Side-chain edits in a minibinder against a bacterial four helix bundle protein

The target is a four helix bundle protein from bacteria.

Target sequence: MNQQELEDRLIYFAADIVNFIEMLPATTAGKHFAGQLVRSGTSPALNYGEARGAESRKDFIHKNKVVLKELRESLIALKIIKIVKLIYGDQFLLNKLLKESDELVSIFVATLKSLGGK

Starting binder sequence: NEIEAVEAEEFEVEDVIDDIDVAKTAIDNLKVAFEFFKEEKGGADEEAVEIAQNAIEENKALLEKLGEDYEDRAEYLAELEEIEAELKALQ

Co-folded model of the target and the binder:
Amino acid sequence: MNQQELEDRLIYFAADIVNFIEMLPATTAGKHFAGQLVRSGTSPALNYGEARGAESRKDFIHKNKVVLKELRESLIALKIIKIVKLIYGDQFLLNKLLKESDELVSIFVATLKSLGGK
Amino acid sequence: NEIEAVEAEEFEVEDVIDDIDVAKTAIDNLKVAFEFFKEEKGGADEEAVEIAQNAIEENKALLEKLGEDYEDRAEYLAELEEIEAELKALQ
């Protein structure tokens, strides 16, 4: 998968997150997770776009680490939303996002291992 | 060589800071979820308990990587222990 394909995938993930938070209830919990996810779920695409314009290998690695952090935070939030069954009705988008965030985390872990030399 | 060593050390500190931020996010999310769970569900089912306990253990492991000298480590571990006690009270 090339960098453009990965960036596009992160953009679609962000779009799915934006649609998903509209399904959260207007409770204290729903507002909390919506606020957290709108930040952590959309920033990966932005930070990866910046990484593609990085000035150095170190800057590229740093920006990829930020992407990984935000994806891990998104995955954690989605898992907890599932635990408390915060989504009423159709679970398709939640399950799609759980799968996609897990896969994206794995991709960025592998990418950073390849780049970090460990 | 000294520049490379400093840069490598900065990378390791950055990883530690990121692990802290992820653990803090998980702690905040668990606190919110358990308040909702108590108020709206009246108790925890077996699957929810298992998933919540696994999340607590994963975040304890992240914090334990910081070593005993990290200033906020003890505070965050205490918060996870409090959450774990709350989870047990729901069973």
């Amino acid at each position: 998968m090339n960098q453009q394909e990965l960036e596009d995938r992160l953009i679609y993930f962000a779009a799915d997150i934006v649609n998903f938070i509209e399904m959260l209830p207007a409770t204290t919990a729903g507002k909390h997770f919506a606020g957290q996810l709108v930040r952590s779920g959309t920033s990966p695409a932005l930070n990866y776009g910046e990484a593609r314009g990085a000035e150095s290998r170190k800057d590229f690695i740093h920006k990829n680490k930020v992407v990984l952090k935000e994806l891990r935070e998104s995955l954690i939030a989605l898992k907890i939303i599932k635990i408390v069954k915060l989504i009423y009705g159709d679970q398709f988008l939640l399950n799609k996002l759980l799968k996609e965030s897990d896969e994206l985390v794995s991709i960025f872990v592998a990418t950073l291992k390849s780049l970090g030399g460990k | 060589n000294e520049i490379e060593a400093v840069e490598a050390e900065e990378f390791e500190v950055e990883d530690v800071i990121d692990d802290i931020d992820v653990a803090k996010t998980a702690i905040d999310n668990l606190k919110v979820a358990f308040e909702f769970f108590k108020e709206e569900k009246g108790g925890a089912d077996e699957e929810a308990v298992e998933i919540a306990q696994n999340a607590i253990e994963e975040n304890k492991a992240l914090l334990e990587k910081l070593g005993e000298d990290y200033e906020d480590r003890a505070e965050y571990l205490a918060e996870l222990e409090e959450i774990e006690a709350e989870l047990k009270a729901l069973q």

All structures and statements about binding here come from computation, not from experiment.

Trial 1 makes the edit A26I in helix 2 of the binder, where Ala26 rests against target Ile76. The variant is predicted to bind more weakly than the starting design, which remains the baseline. No reliable bound arrangement emerges, so the contacts give no explanation, but a branched side chain may be too bulky where the helices approach closely.

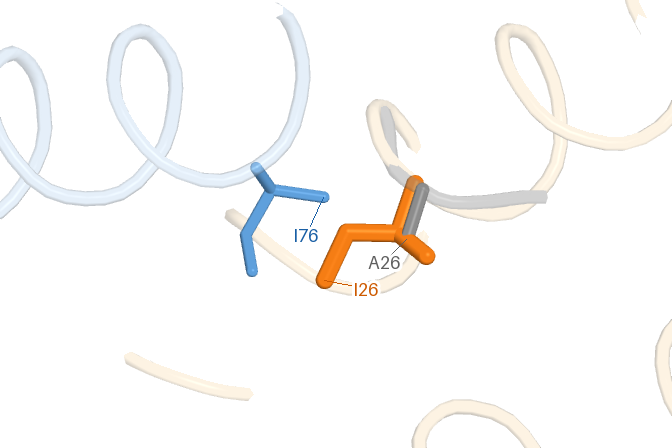
A26I beside target Ile76, with the old side chain in gray, the new one in orange and the target in blue. Throughout, dashed lines are the polar contacts of just the one model drawn; the text follows the consensus of the predictions, so the two can differ.

Trial 2 tests N29L in helix 2. Binder Asn29 hydrogen-bonds to target His32 and Gln36 and lies against Phe33 and Ile80. The modelled interface improves, and the edit enters the baseline. Leu29 gives up those hydrogen bonds and contacts target Phe33, Gln36, Ala77 and Ile80, a largely nonpolar patch that probably suits leucine better than an amide. Nearby, binder Thr25 and Asp28 gain hydrogen bonds to target Glu73 and His32, respectively, and binder Ala33 meets target Phe33.

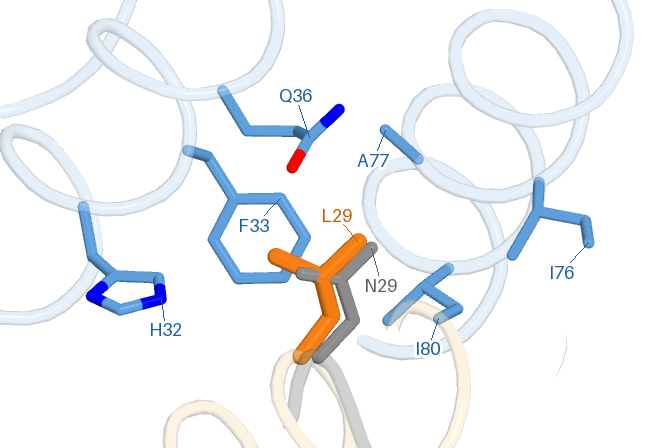
N29L with target His32, Phe33, Gln36, Ala77 and Ile80.

Trial 3 applies L29F to the leucine now occupying that patch. The predicted effect is negative, so Leu29 stays. The ring keeps the same partners and adds target His32, but binder Ala33 loses target Phe33. A larger, stiffer group may hold the next helical turn away from the target.

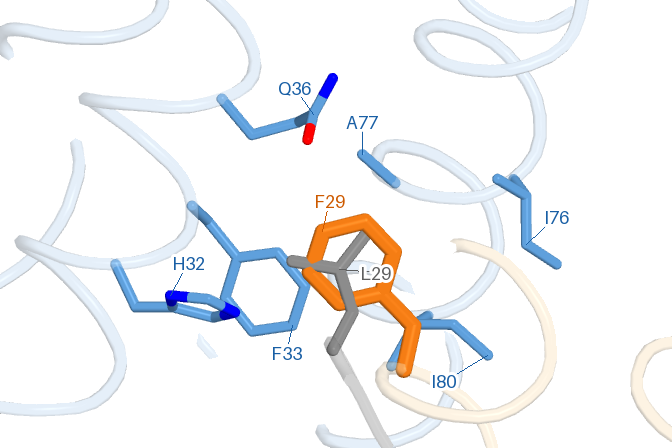
L29F with target His32, Phe33, Gln36, Ala77 and Ile80.

In trial 4, D15E lengthens a helix 2 residue that forms a salt bridge with target Lys65. This design is predicted to bind worse and is set aside. Glu15 only grazes Lys65, which pairs with binder Glu14 instead, and binder Asp28 loses its hydrogen bond to target His32. With the charge unchanged, the placement of the carboxylate appears to matter.

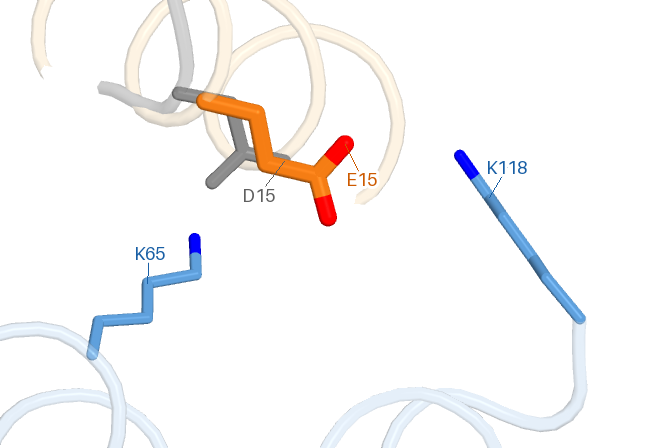
D15E with target Lys65 and Lys118.

Trial 5 introduces L30R in helix 2, where Leu30 sits against target Ile80. The modelled interface deteriorates, and leucine is retained. Arg30 still contacts Ile80, so no lost partner accounts for the result. A plausible cost is the partial removal of water from a charged group beside a nonpolar surface.

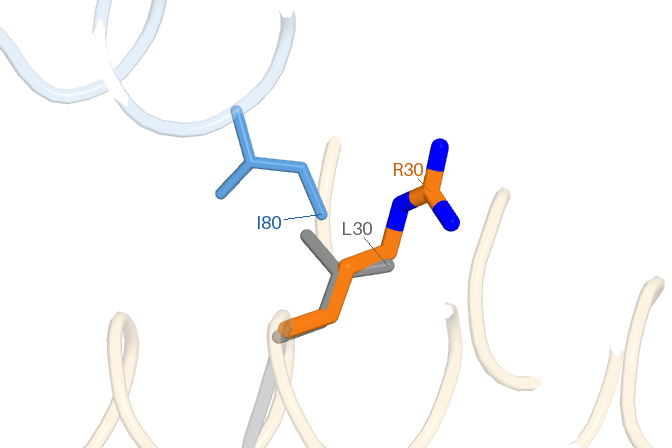
L30R beside target Ile80.

Trial 6 makes F37M, further along helix 2, where Phe37 touches target Val84. The variant is predicted to bind more tightly and becomes the baseline. Met37 touches the same valine, leaving the gain unexplained by contacts, although a flexible side chain may settle there more easily than a ring.

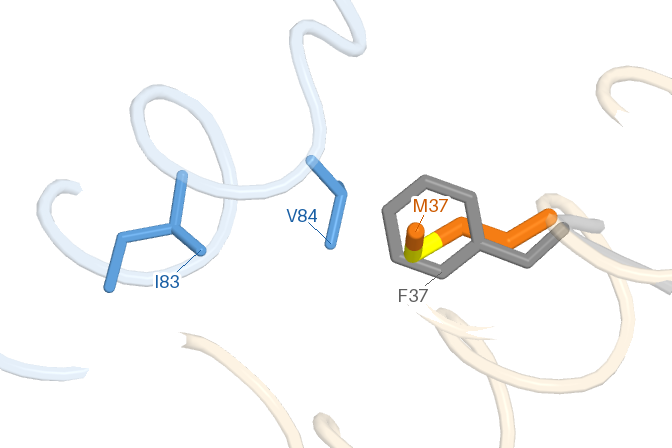
F37M with target Ile83 and Val84.

Trial 7 edits the neighboring binder residue with F36Q. Phe36 lies against target Ala29 and Leu86. The predicted effect is positive, and the edit is carried forward. Binder Gln36 keeps the Ala29 contact, leaves Leu86 and forms a hydrogen bond to Thr27 in a target loop. The junction of loop and helix seems to offer polar partners that a phenyl ring cannot use.

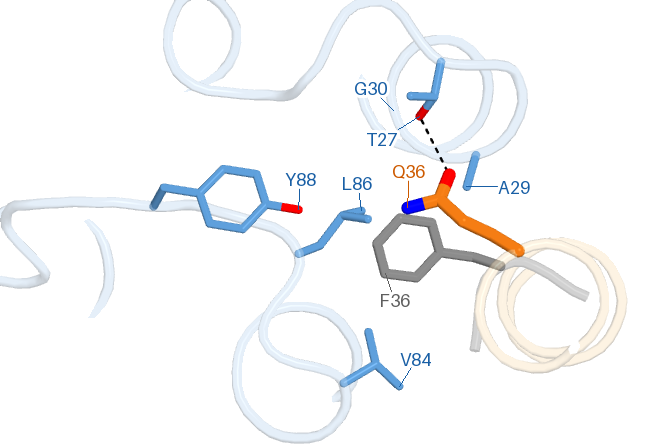
F36Q with target residues including Thr27, Ala29 and Leu86.

Trial 8 tests D19Y in helix 2, where Asp19 forms a salt bridge with target Arg72. The design is predicted to bind far more weakly, and the baseline stands. Tyr19 makes only marginal contact with the arginine, while in binder helix 3 Ile51 replaces Glu47 against target Ile83. Loss of the charge pair is the likely cause.

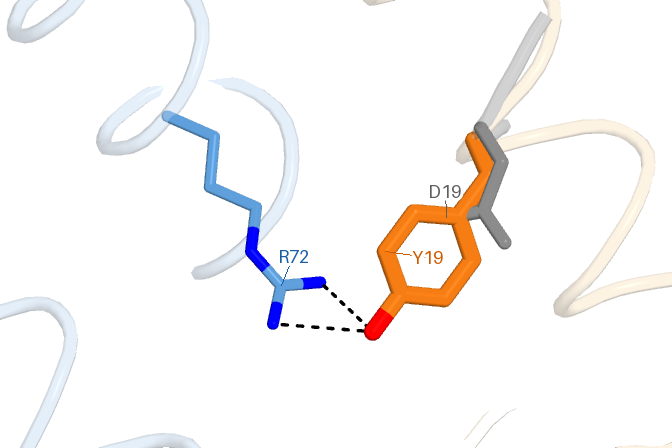
D19Y beside target Arg72.

In trial 9, A33Y enlarges a helix 2 residue that contacts target Phe33 and Val84. The variant is predicted to bind better and is adopted. Tyr33 retains only Val84, but binder Gln36 gains hydrogen bonds to the backbone of target Thr28 and Ala29. Some packing is lost, including that of binder Leu29 with target Ile80. The benefit may therefore be indirect, through a shift that seats the glutamine more favorably.

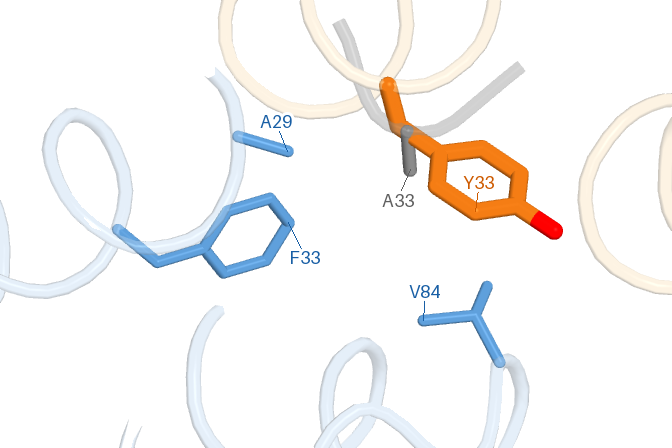
A33Y with target Ala29, Phe33 and Val84.

Trial 10 places D45T in a binder loop, where Asp45 only brushes target Ile83. The modelled interface deteriorates sharply, and the edit is dropped. Thr45 is just as peripheral, and binder Leu29 regains target Ile80, so the contacts do not account for the decline. The aspartate might support the loop's shape or contribute longer-range electrostatic attraction.

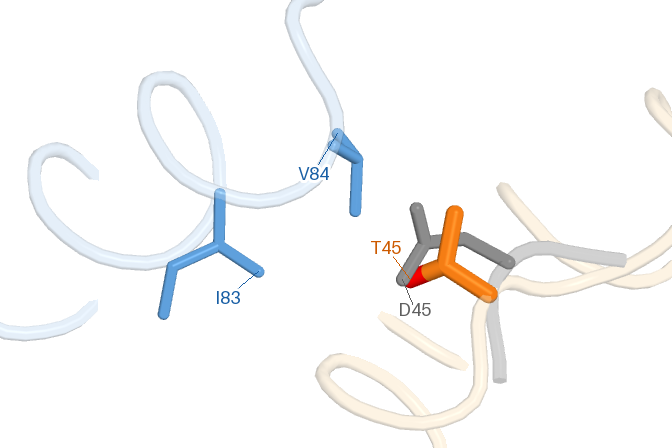
D45T with target Ile83 and Val84.

Trial 11 applies Q36T to the binder glutamine that hydrogen-bonds to target Thr27 and the backbone of Thr28 and Ala29. The predicted effect is negative, and glutamine stays. Thr36 rests against Ala29 and bonds to its backbone, but the bonds to Thr27 and Thr28 disappear. Threonine is probably too short to span this site.

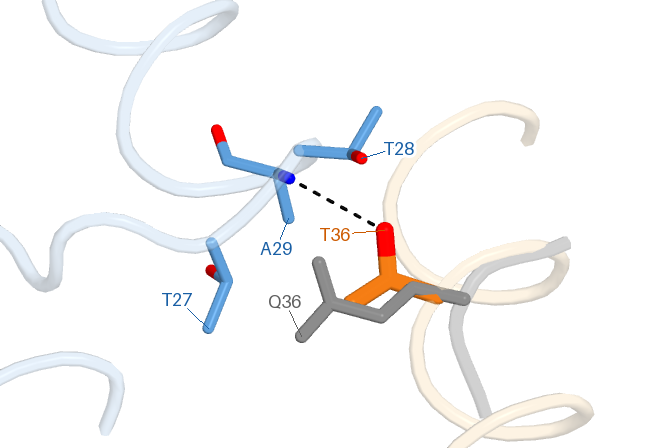
Q36T with target Thr27, Thr28 and Ala29.

Trial 12 makes L30P at the helix 2 leucine facing target Ile80. The variant is predicted to bind much worse and is discarded. It cannot be placed on the target with confidence. Proline lacks the backbone amide hydrogen needed within a helix, so it likely distorts the main binding helix as well as removing the leucine's packing.

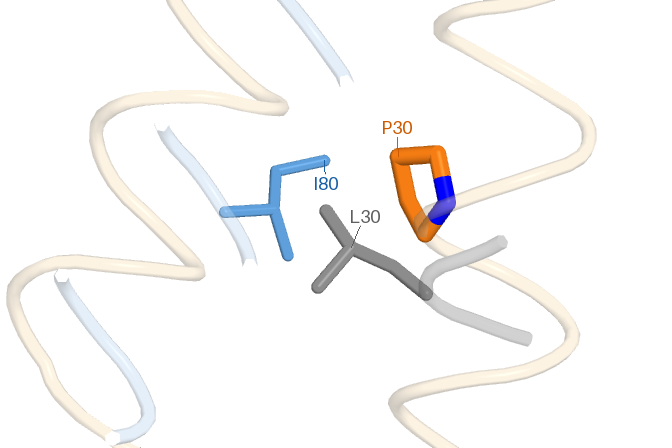
L30P beside target Ile80.

Trial 13 tests Q36S, again replacing the binder glutamine bonded to target Thr27, Thr28 and Ala29. This design is predicted to bind more weakly, leaving the baseline unchanged. Ser36 scarcely reaches Ala29, and renewed contact between binder Leu29 and target Ile80 does not compensate. As with threonine, polarity without sufficient length appears inadequate.

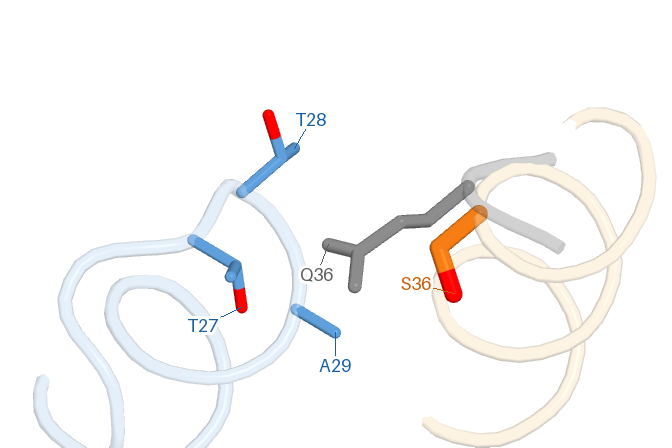
Q36S with target Thr27, Thr28 and Ala29.

Trial 14 makes D19Y on the baseline that now includes Tyr33, with binder Asp19 still paired to target Arg72. The predicted effect is strongly negative, and aspartate is kept. Tyr19 again hardly engages the arginine, although binder Leu29 recovers target Ile80. The same result in both backgrounds supports an important role for the salt bridge.

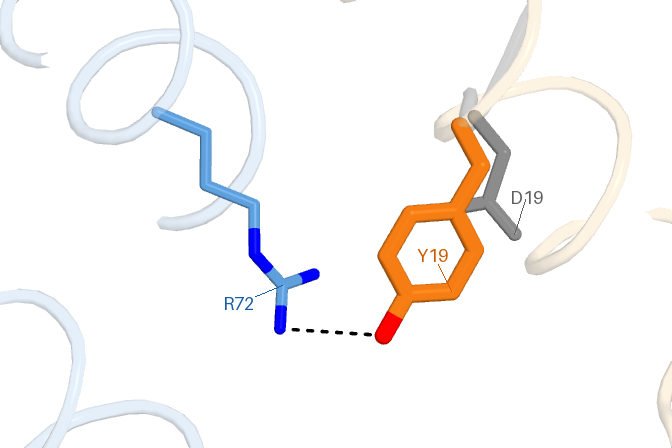
D19Y shown with target Arg72.

In trial 15, E14H replaces a helix 2 glutamate that hydrogen-bonds to target His62. The modelled interface deteriorates, so Glu14 remains. His14 finds no persistent partner on the target. The shorter, mostly neutral side chain presumably cannot reproduce the reach and bonding geometry of the carboxylate.

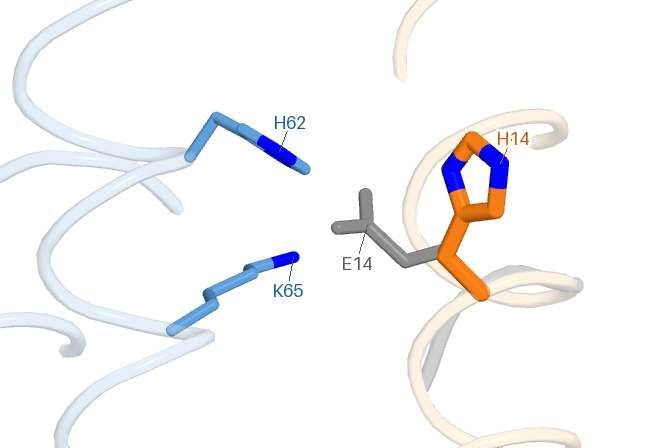
E14H with target His62 and Lys65.

Trial 16 introduces D15I at the binder aspartate paired with target Lys65. The variant is predicted to bind far worse and is not retained. Ile15 merely skims target Arg72, while binder Glu14 leaves target His62 to form a salt bridge with Lys65. Together with D15E, this suggests that a bridge from Glu14 is no substitute for the one from Asp15, and that removing the charge costs more than moving it.

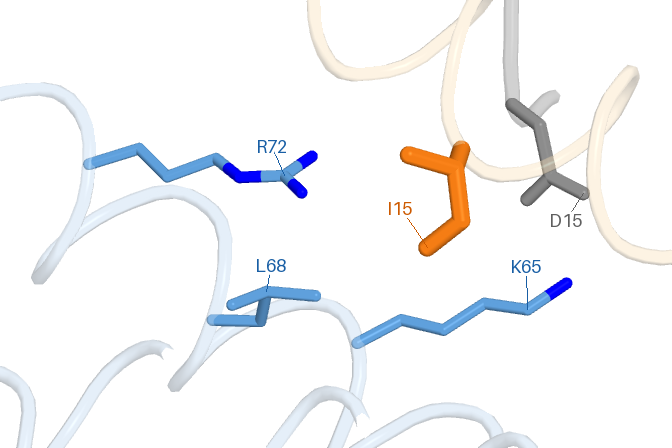
D15I with target Lys65, Leu68 and Arg72.

Trial 17 tests D18W in helix 2, where Asp18 lies against target Lys69. The design is predicted to bind much more weakly, and the baseline holds. Trp18 spreads across target His62, Lys65, Val66 and Lys69, while binder Leu29 loses target His32 and regains Ile80. The broader contact probably fails to repay the removal of a negative charge beside the lysines, and the ring may also crowd them.

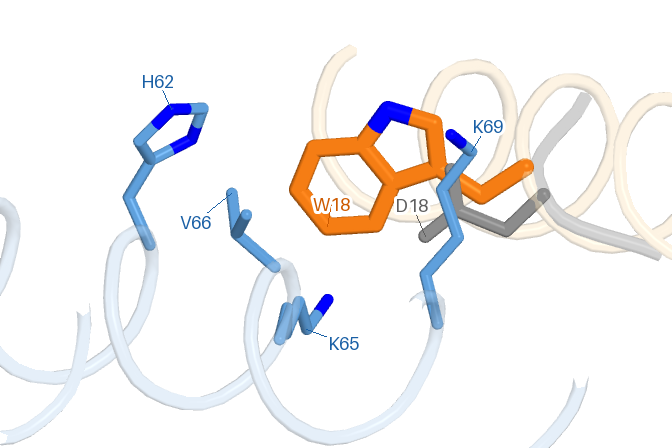
D18W with target His62, Lys65, Val66 and Lys69.

The best design overall is the baseline established in trial 9, carrying N29L/A33Y/F36Q/F37M. It is predicted to bind far better than the starting design, and its interface is modelled with confidence.

Final binder sequence: NEIEAVEAEEFEVEDVIDDIDVAKTAIDLLKVYFEQMKEEKGGADEEAVEIAQNAIEENKALLEKLGEDYEDRAEYLAELEEIEAELKALQ

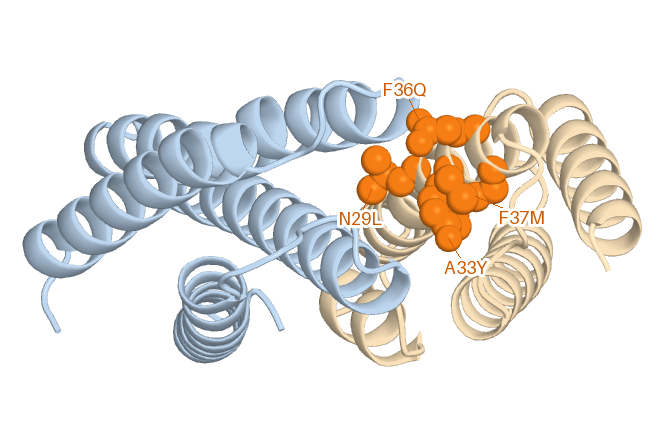
The final complex, with the target in pale blue, the binder in pale orange and the side chains that differ from the start as orange spheres.

Against this target, the predictions favor a binding helix whose chemistry changes along its length. Its early turns should stay acidic, with binder Glu14 at target His62, Asp15 at Lys65, Asp18 and the untested Asp21 at Lys69, and Asp19 at Arg72. Hydrophobic or aromatic replacements at binder positions 15, 18 and 19 carry large predicted penalties, and even glutamate is disfavored at 15.

In the middle of the helix, the models prefer nonpolar side chains of fitting size: a small Ala26 against target Ile76, Leu29 against target Phe33 and Ala77, and Leu30 against target Ile80. Extra bulk at 26 or 29, and arginine or proline at 30, are best avoided. At the far end, they favor binder Tyr33 and Met37 near target Val84, with a long polar Gln36 that reaches target Thr27 and the adjoining backbone, where serine and threonine fall short. They also favor keeping Asp45 in the binder loop, despite its minimal contact with the target.